# Reading a minibinder interface, edit by edit

Our target was a DUF493 domain-containing protein from Desulfovibrionaceae.

Target sequence: MDESINKFKRVLEEHHEWPCEYTFKFIVPSKSLDELKSLLEGIAHSEKDSKTGKYTSVTATVTADCSDFILNFYQKAATIEGLISL

Starting minibinder: SNHGPALLSLKDAQGRRGSALAEFDEEKDTAELVLTYEENGKKVQKDITISLEDVEKFDDKIIEKYAKKYNVPIEIMRQLIEAVYLIRYVFQ

Modelled complex:
């Protein structure tokens, strides 16, 4: 992964002790929501639809054992077309 | 939680994957993006600045303007501008 991902990893490591509680927030096209929910199997999350119903915001909280756990999760989520990580 | 810039997942016209990091510059009223994608077997990185006025009012002409300015495939630029719009004006 490129220079930007390495910067993000350094920020994670500077601001967390491990294990930590980490909150993911994603925006996806609503047609891709089931794909994201498959990735979140067994993880508590909440959803908020846009006014038009074309997009869904998803918030999920996990216990992360290390920074690589968080980065791996982002990498899996990034395979979903149109996904935005906040 | 907000742990830095927003990360966007992208595909080009041939289905090849790319990514972008997006941040906002409130002093300049711009979205600042670092786009990465593969072109001719090499990774390409482009720093893109889009006015938030243009994002708020975007249409096909605005998308074409930025795609030409930065020499970025129009489908990629459309995805970038739409993502910034969603973050800034729909979901905050």
């Amino acid at each position: 992964m490129d220079e930007s991902i390495n910067k993000f990893k350094r920020v994670l490591e500077e601001h967390h002790e491990w294990p930590c509680e980490y909150t993911f927030k994603f925006i996806v096209p609503s047609k891709s929501l089931d794909e994201l929910k498959s990735l979140l199997e067994g993880i508590a999350h909440s959803e908020k639809d846009s006014k038009t119903g074309k997009y869904t915001s998803v918030t999920a909280t996990v216990t992360a054992d290390c920074s690589d756990f968080i980065l791996n999760f982002y990498q899996k989520a990034a395979t979903i077309e149109g996904l935005i990580s906040l | 939680s907000n742990h830095g810039p927003a990360l966007l997942s992208l595909k080009d016209a041939q289905g090849r994957r790319g990514s972008a990091l997006a941040e906002f510059d409130e002093e300049k009223d711009t979205a600042e993006l670092v786009l990465t994608y593969e072109e001719n077997g090499k990774k390409v990185q482009k720093d893109i600045t889009i006015s938030l006025e243009d994002v708020e009012k975007f249409d096909d002409k605005i998308i074409e303007k930025y795609a030409k300015k930065y020499n970025v495939p129009i489908e990629i630029m459309r995805q970038l501008i739409e993502a910034v719009y969603l973050i800034r004006y729909v979901f905050q």

Every structure and every effect on binding described here came from computation, and none from experiment.

## The binder's N-terminal loop and first strand

We began with His3Tyr, and the short version was: likely much better binding. In the binder's N-terminal loop, histidine had made no lasting contact with the target. Tyrosine settled against target Val11, Leu12, His15 and His16, and hydrogen-bonded to His16, while binder Asn2 gained a hydrogen bond to target Tyr22. The larger, less polar ring presumably suited this partly hydrophobic helical surface. The variant became the incumbent, the design on which further edits were built.

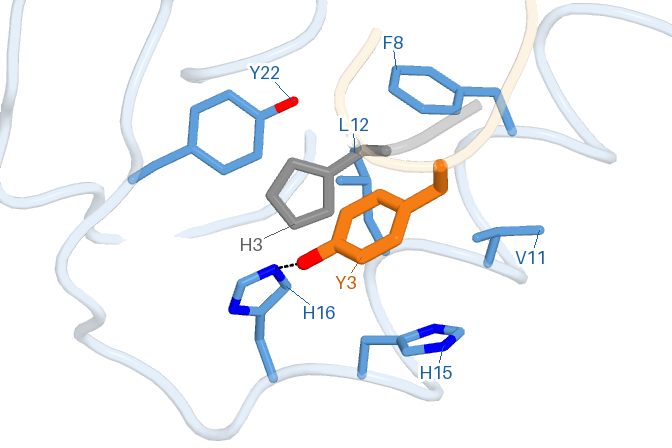
His3Tyr, with the old side chain in gray, the new one in orange, and target residues including Val11, Leu12, His15 and His16 in blue. These views use one predicted model apiece and draw its polar contacts as dashes; a bond that most other predictions lack is treated as absent in the text.

Leu7Tyr with Leu8Ile, compared with the incumbent, was predicted to enhance affinity. Both sat in the binder's first strand. Position 7 kept its backbone pairing with target Ser85, and the new ring also reached target Ala78. Binder Leu8 had rested on target Ile84, whereas isoleucine only grazed it and target Leu83. The added packing by tyrosine looked like the more plausible source of the gain, but the edits came together, and both were carried forward.

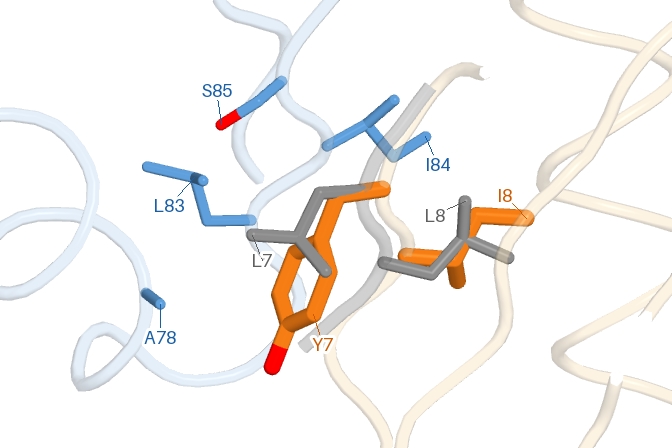
Leu7Tyr and Leu8Ile beside target Ala78, Leu83, Ile84 and Ser85.

## The binder's third helix

Per the model, Glu82Met with Leu86Phe probably impaired recognition of the target severely. In the incumbent, both of these helix residues lay against target Tyr55, and the glutamate hydrogen-bonded to it. The variant could not be placed reliably on the target, so we had no new contacts to read. Losing a polar partner or crowding the tyrosine with another ring might each have hurt. Neither edit was kept.

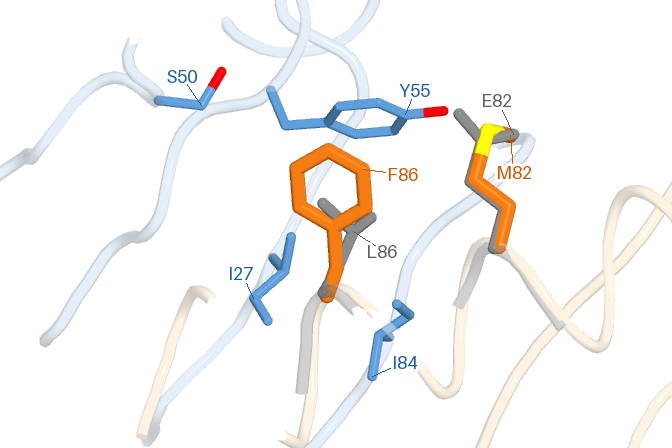
Leu86Phe and Glu82Met, laid onto the earlier design's pose, with target Ile27, Ser50, Tyr55 and Ile84.

For Val90Glu, the short version was: likely no change in binding. Valine, at the end of the same helix, had only brushed target Ser50. The longer glutamate lay along target Ser50 and Lys51 and hydrogen-bonded to the Lys51 backbone. Elsewhere, some packing was gained and some lost, including that of binder Phe91 with target Thr56. Perhaps these shifts cancelled out, and the incumbent stayed.

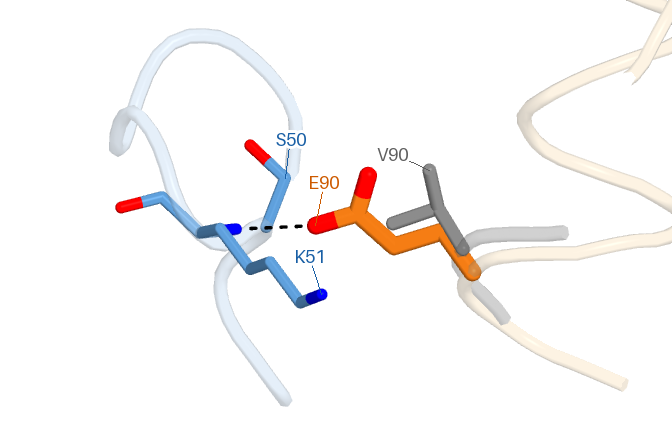
Val90Glu next to target Ser50 and Lys51.

## The N-terminal segment and its surroundings

Tyr3Ser, set against the incumbent, was predicted to reduce affinity sharply. Serine held none of the tyrosine's contacts with target Val11, Leu12, His15 and His16. Binder Ser1 also came away from target Phe8 and Tyr74, and binder Lys11 lost its salt bridge to target Glu81. A small polar side chain apparently could not anchor the loop, so tyrosine remained.

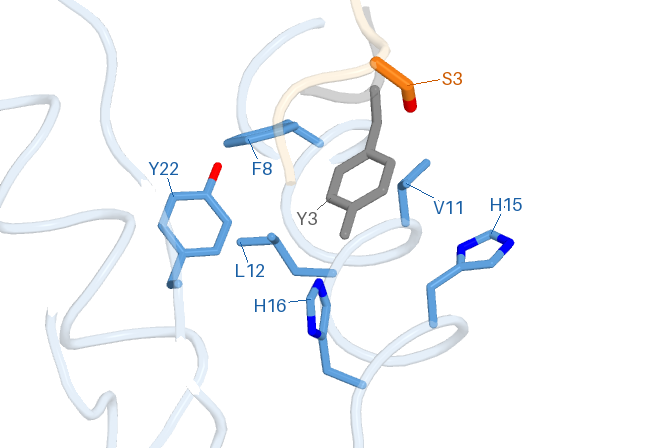
Tyr3Ser facing target Val11, Leu12, His15 and His16.

According to the model, Ser1Tyr with Ala83Tyr probably impaired recognition. Binder position 1 left target Phe8 and Tyr74 for target Lys25 and Leu86, and its backbone formed hydrogen bonds with target Tyr22 and Thr23. Binder Asn2 lost its own bond to Thr23. In the third helix, the new Tyr83 kept alanine's contact with target Ile84 and added target Tyr55 and Gly82. Notice that these broader contacts did not explain the result, though they may have displaced a better arrangement. The pair was dropped.

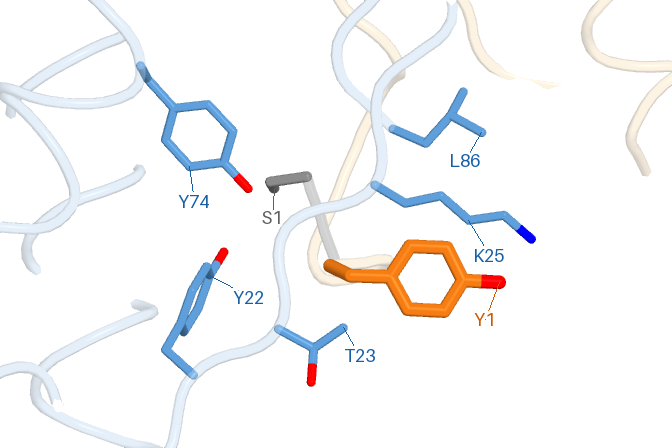
Ser1Tyr, with the old binder laid onto the new pose, among target Tyr22, Thr23, Lys25, Tyr74 and Leu86.

Ile8Phe with Ser9Trp, in short, likely meant much worse binding. Phenylalanine made firmer contact with target Ile84 than isoleucine had. Tryptophan kept the backbone pairing with target Leu83, but lost serine's packing there and its hydrogen bond to the backbone of target Ala78. Binder Tyr7 also left Ala78, and binder Arg17 lost its bond to the backbone of target Thr79. The strand may have had too little room for this much bulk, although neither edit could be blamed alone. The incumbent held.

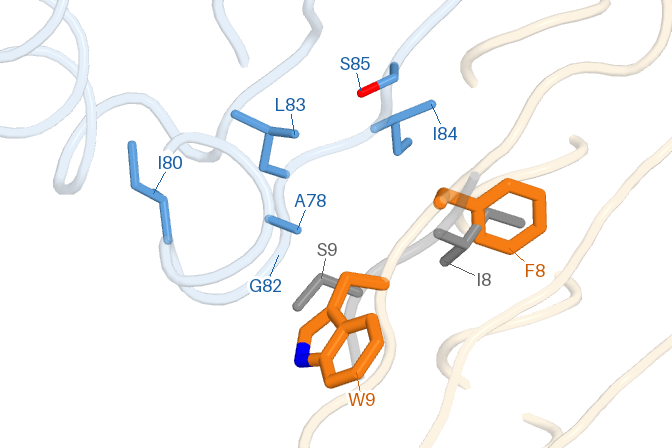
Ser9Trp and Ile8Phe near target Ala78, Ile80, Leu83 and Ile84.

Tyr3Phe with Tyr7Glu, relative to the incumbent, was predicted to reduce affinity greatly. Phenylalanine still covered target Val11, Leu12 and His16 and reached target Phe8, but gave up the His15 contact and the hydrogen bond to His16. Glutamate kept the backbone bond to target Ser85 while losing target Ala78. Since much of the loop's packing survived, a charge in place of the ring beside a nonpolar alanine was a reasonable suspect, though an unproven one. Both tyrosines stayed.

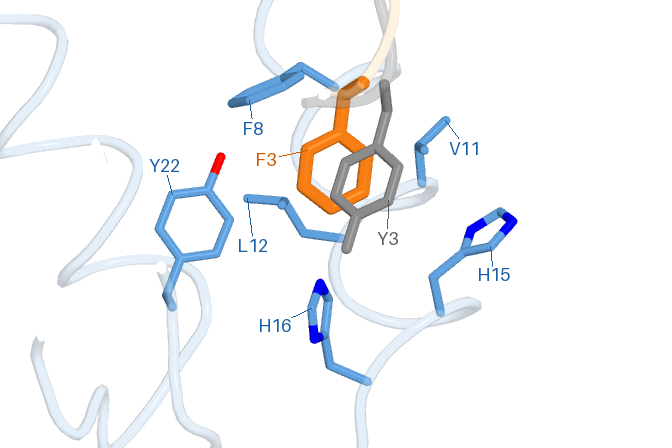
Tyr3Phe against target Phe8, Val11, Leu12, His15 and His16.

## The target's sheet and the strand pairing

Per the model, Phe91Leu probably impaired recognition badly. Near the binder's C-terminus, phenylalanine had spread across target Ile27, Asp49, Ser50, Tyr55, Thr56 and Ser57. Leucine reached only Ile27 and Ser57. Because this edit came alone, the inference was fairly direct: hydrophobicity was not enough, and the site seemed to favor a broad, flat ring. Phenylalanine was retained.

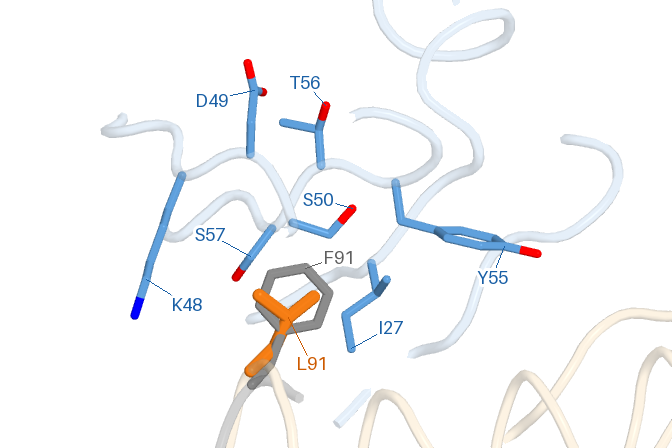
Phe91Leu with target Ile27, Asp49, Ser50, Tyr55, Thr56 and Ser57.

The short version for Tyr7Leu with Val84Ile was: likely far worse binding. Returning to leucine preserved the backbone bond to target Ser85 but removed the packing against target Ala78. Binder Ser9 also lost its packing with target Leu83, and binder Lys11 its salt bridge. Position 84, in the third helix, had no persistent target contact in either form. This again suggested a role for the ring at position 7, although isoleucine could have disturbed the binder's own fold. The variant was set aside.

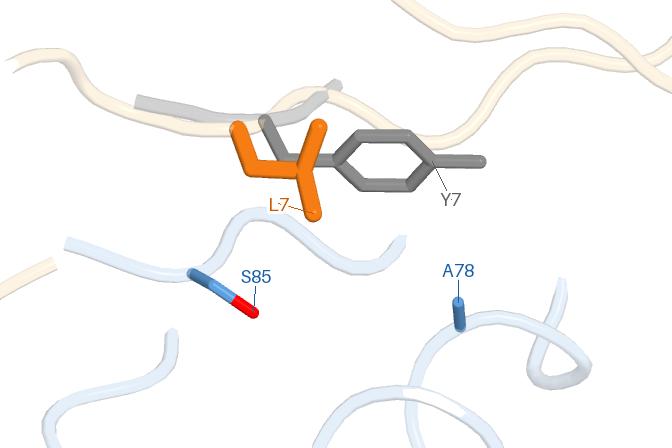
Tyr7Leu beside target Ala78 and Ser85.

Ser9Phe, Lys11Tyr and Phe91Ser together were predicted to leave affinity far below the incumbent's. No trustworthy arrangement of the complex emerged, so we knew only what had been replaced: a serine bonded to target Ala78 and Leu83, a lysine paired with target Glu81, and the ring lying across the target's sheet. Given Phe91Leu, losing that ring might have been enough. None of the edits went forward.

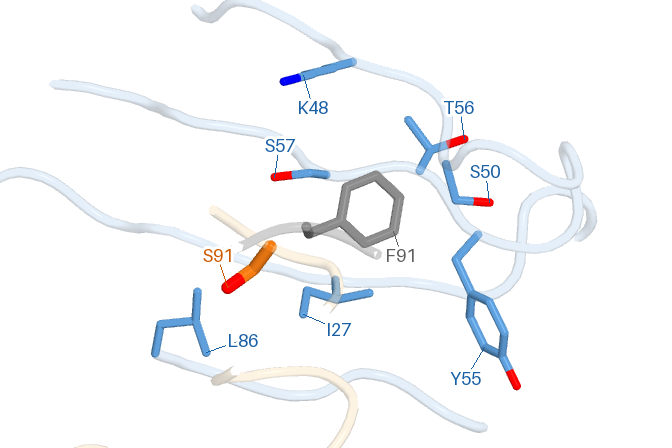
Phe91Ser with target residues including Ile27, Ser50, Tyr55 and Ser57.

## Around the target's Tyr55

By the model's account, Glu75Asp, Glu82Arg and Val90Glu together probably enhanced recognition. All lay in the binder's third helix. Position 75 made no stable target contact before or after. Arginine still leaned on target Tyr55, without glutamate's hydrogen bond, and binder Glu90 again met target Ser50 and Lys51 and bonded to the Lys51 backbone. Recall that Val90Glu alone had been neutral, so the gain seemed to need at least one of its companions. The altered charge pattern might have helped, but the contacts did not settle it. This variant became the incumbent.

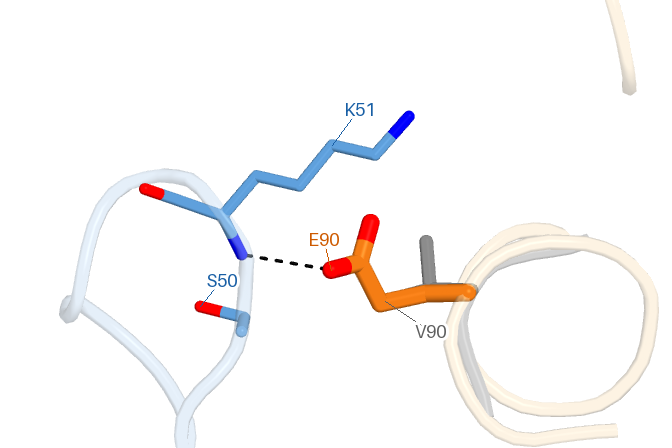
Val90Glu alongside target Ser50 and Lys51.

Leu86Phe with Phe91Ser, in brief, likely meant much worse binding. Binder position 86 kept target Tyr55 but traded target Ile27 for Ser50, and binder Arg82 came off Tyr55. Serine at position 91 retained only Ile27 from the old ring's wide footprint. A phenylalanine nearby on the helix apparently could not stand in for the missing one, and the incumbent was unchanged.

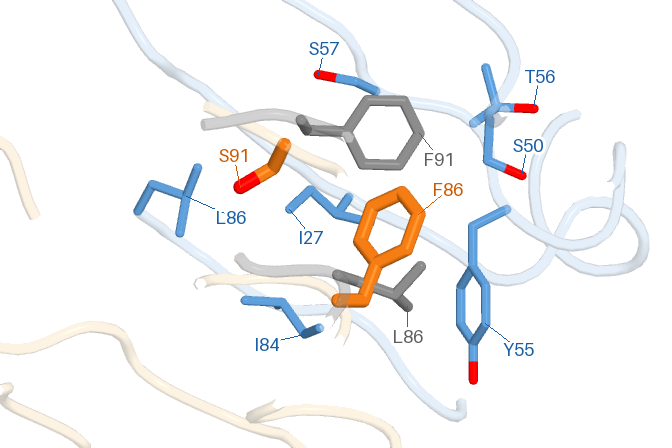
Phe91Ser and Leu86Phe near target Ile27, Ser50, Tyr55, Thr56 and Ser57.

Ile8Ala, Arg17Asn and Leu86Ala, compared with the incumbent, were predicted to reduce affinity. Each shortened a side chain. Binder Ala8 only skimmed target Ile84, where isoleucine had packed in this incumbent. Asn17, in the binder's second strand, lost arginine's packing and hydrogen bond with target Thr79, and binder Ala86 kept target Tyr55 but lost Ile27. Binder Glu90 found new hydrogen bonds to target Ser50 and Thr52 in place of its bond to Lys51, but these seemingly did not repay the scattered losses. The edits were discarded.

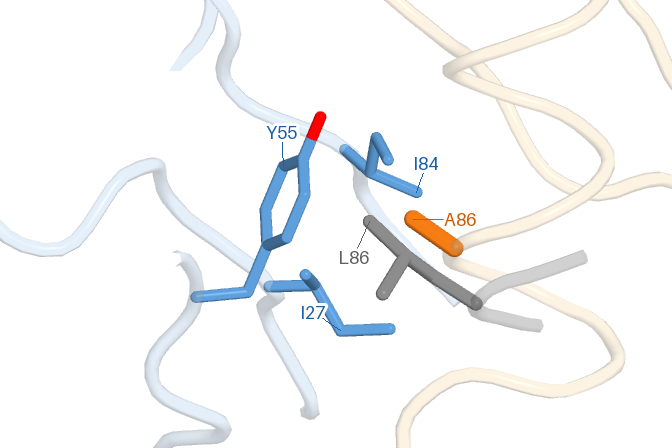
Leu86Ala with target Ile27, Tyr55 and Ile84.

## The target's N-terminal helix and the Glu81 loop

Per the model, Tyr3Pro probably left recognition intact. Proline lost target His16, hydrogen bond included, yet still rested on target Val11, Leu12 and His15 and added Phe8. The loop readjusted, with binder Ser1 letting go and Asn2 settling against target Phe8 and Leu86. Taken with histidine and serine, this suggested that nonpolar packing mattered more here than an aromatic ring or a hydroxyl. With no clear gain, the incumbent kept its tyrosine.

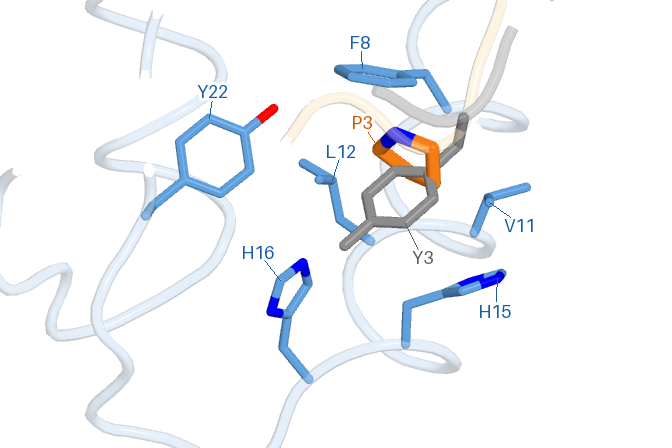
Tyr3Pro beside target Phe8, Val11, Leu12, His15 and His16.

For Lys11Gln, the short version was: likely unchanged binding. In the binder's first strand, glutamine still lay against target Glu81, but the salt bridge was gone. That charge pair presumably contributed little, as often happens when water competes for both partners. Lysine stayed.

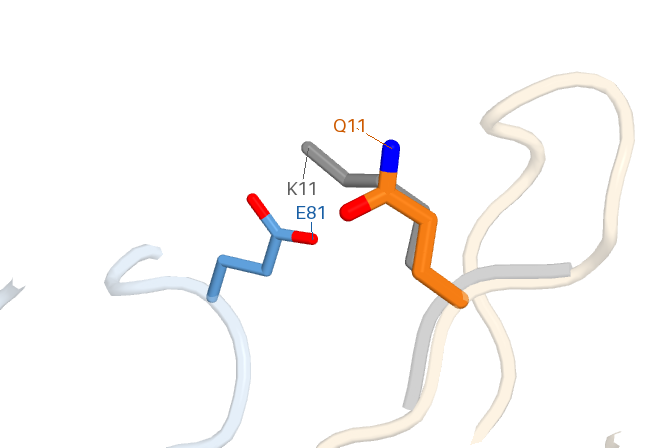
Lys11Gln next to target Glu81.

## The whole interface

The best design overall carried His3Tyr, Leu7Tyr, Leu8Ile, Glu75Asp, Glu82Arg and Val90Glu. It was predicted to bind far better than the start, and its interface was modelled with confidence.

Final sequence: SNYGPAYISLKDAQGRRGSALAEFDEEKDTAELVLTYEENGKKVQKDITISLEDVEKFDDKIIEKYAKKYNVPIDIMRQLIRAVYLIRYEFQ

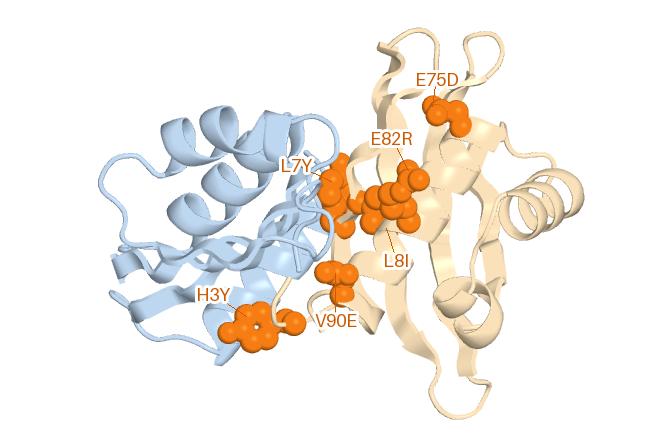
The final complex, with the target in pale blue, the binder in pale orange, and side chains that differ from the start as orange spheres.

So what did this target want from a binder? Most clearly, the predictions favored an anchor near each end of the chain. Binder position 3 needed a side chain able to pack against target Val11, Leu12 and His15: tyrosine or proline served, whereas histidine and serine did not. Position 91 favored phenylalanine across the target's sheet around Ile27 and Tyr55, where even leucine fell far short.

Between those anchors, the favored designs paired their first strand with target Leu83 and Ser85, using tyrosine at binder position 7, isoleucine at 8 and a small serine at 9. They also kept binder Arg17 against target Thr79 and binder Leu86 against target Ile27 and Tyr55. These preferences were less certain, because they came from combined edits. Binder Asp75, Arg82 and Glu90 were favored as a set, while the charge at position 11 appeared dispensable.

The predictions argued against replacing either anchor with a small polar residue. More tentatively, they disfavored trimming the supporting side chains or adding bulky rings at binder positions 1, 8, 9, 83 and 86, even where those rings found new contacts.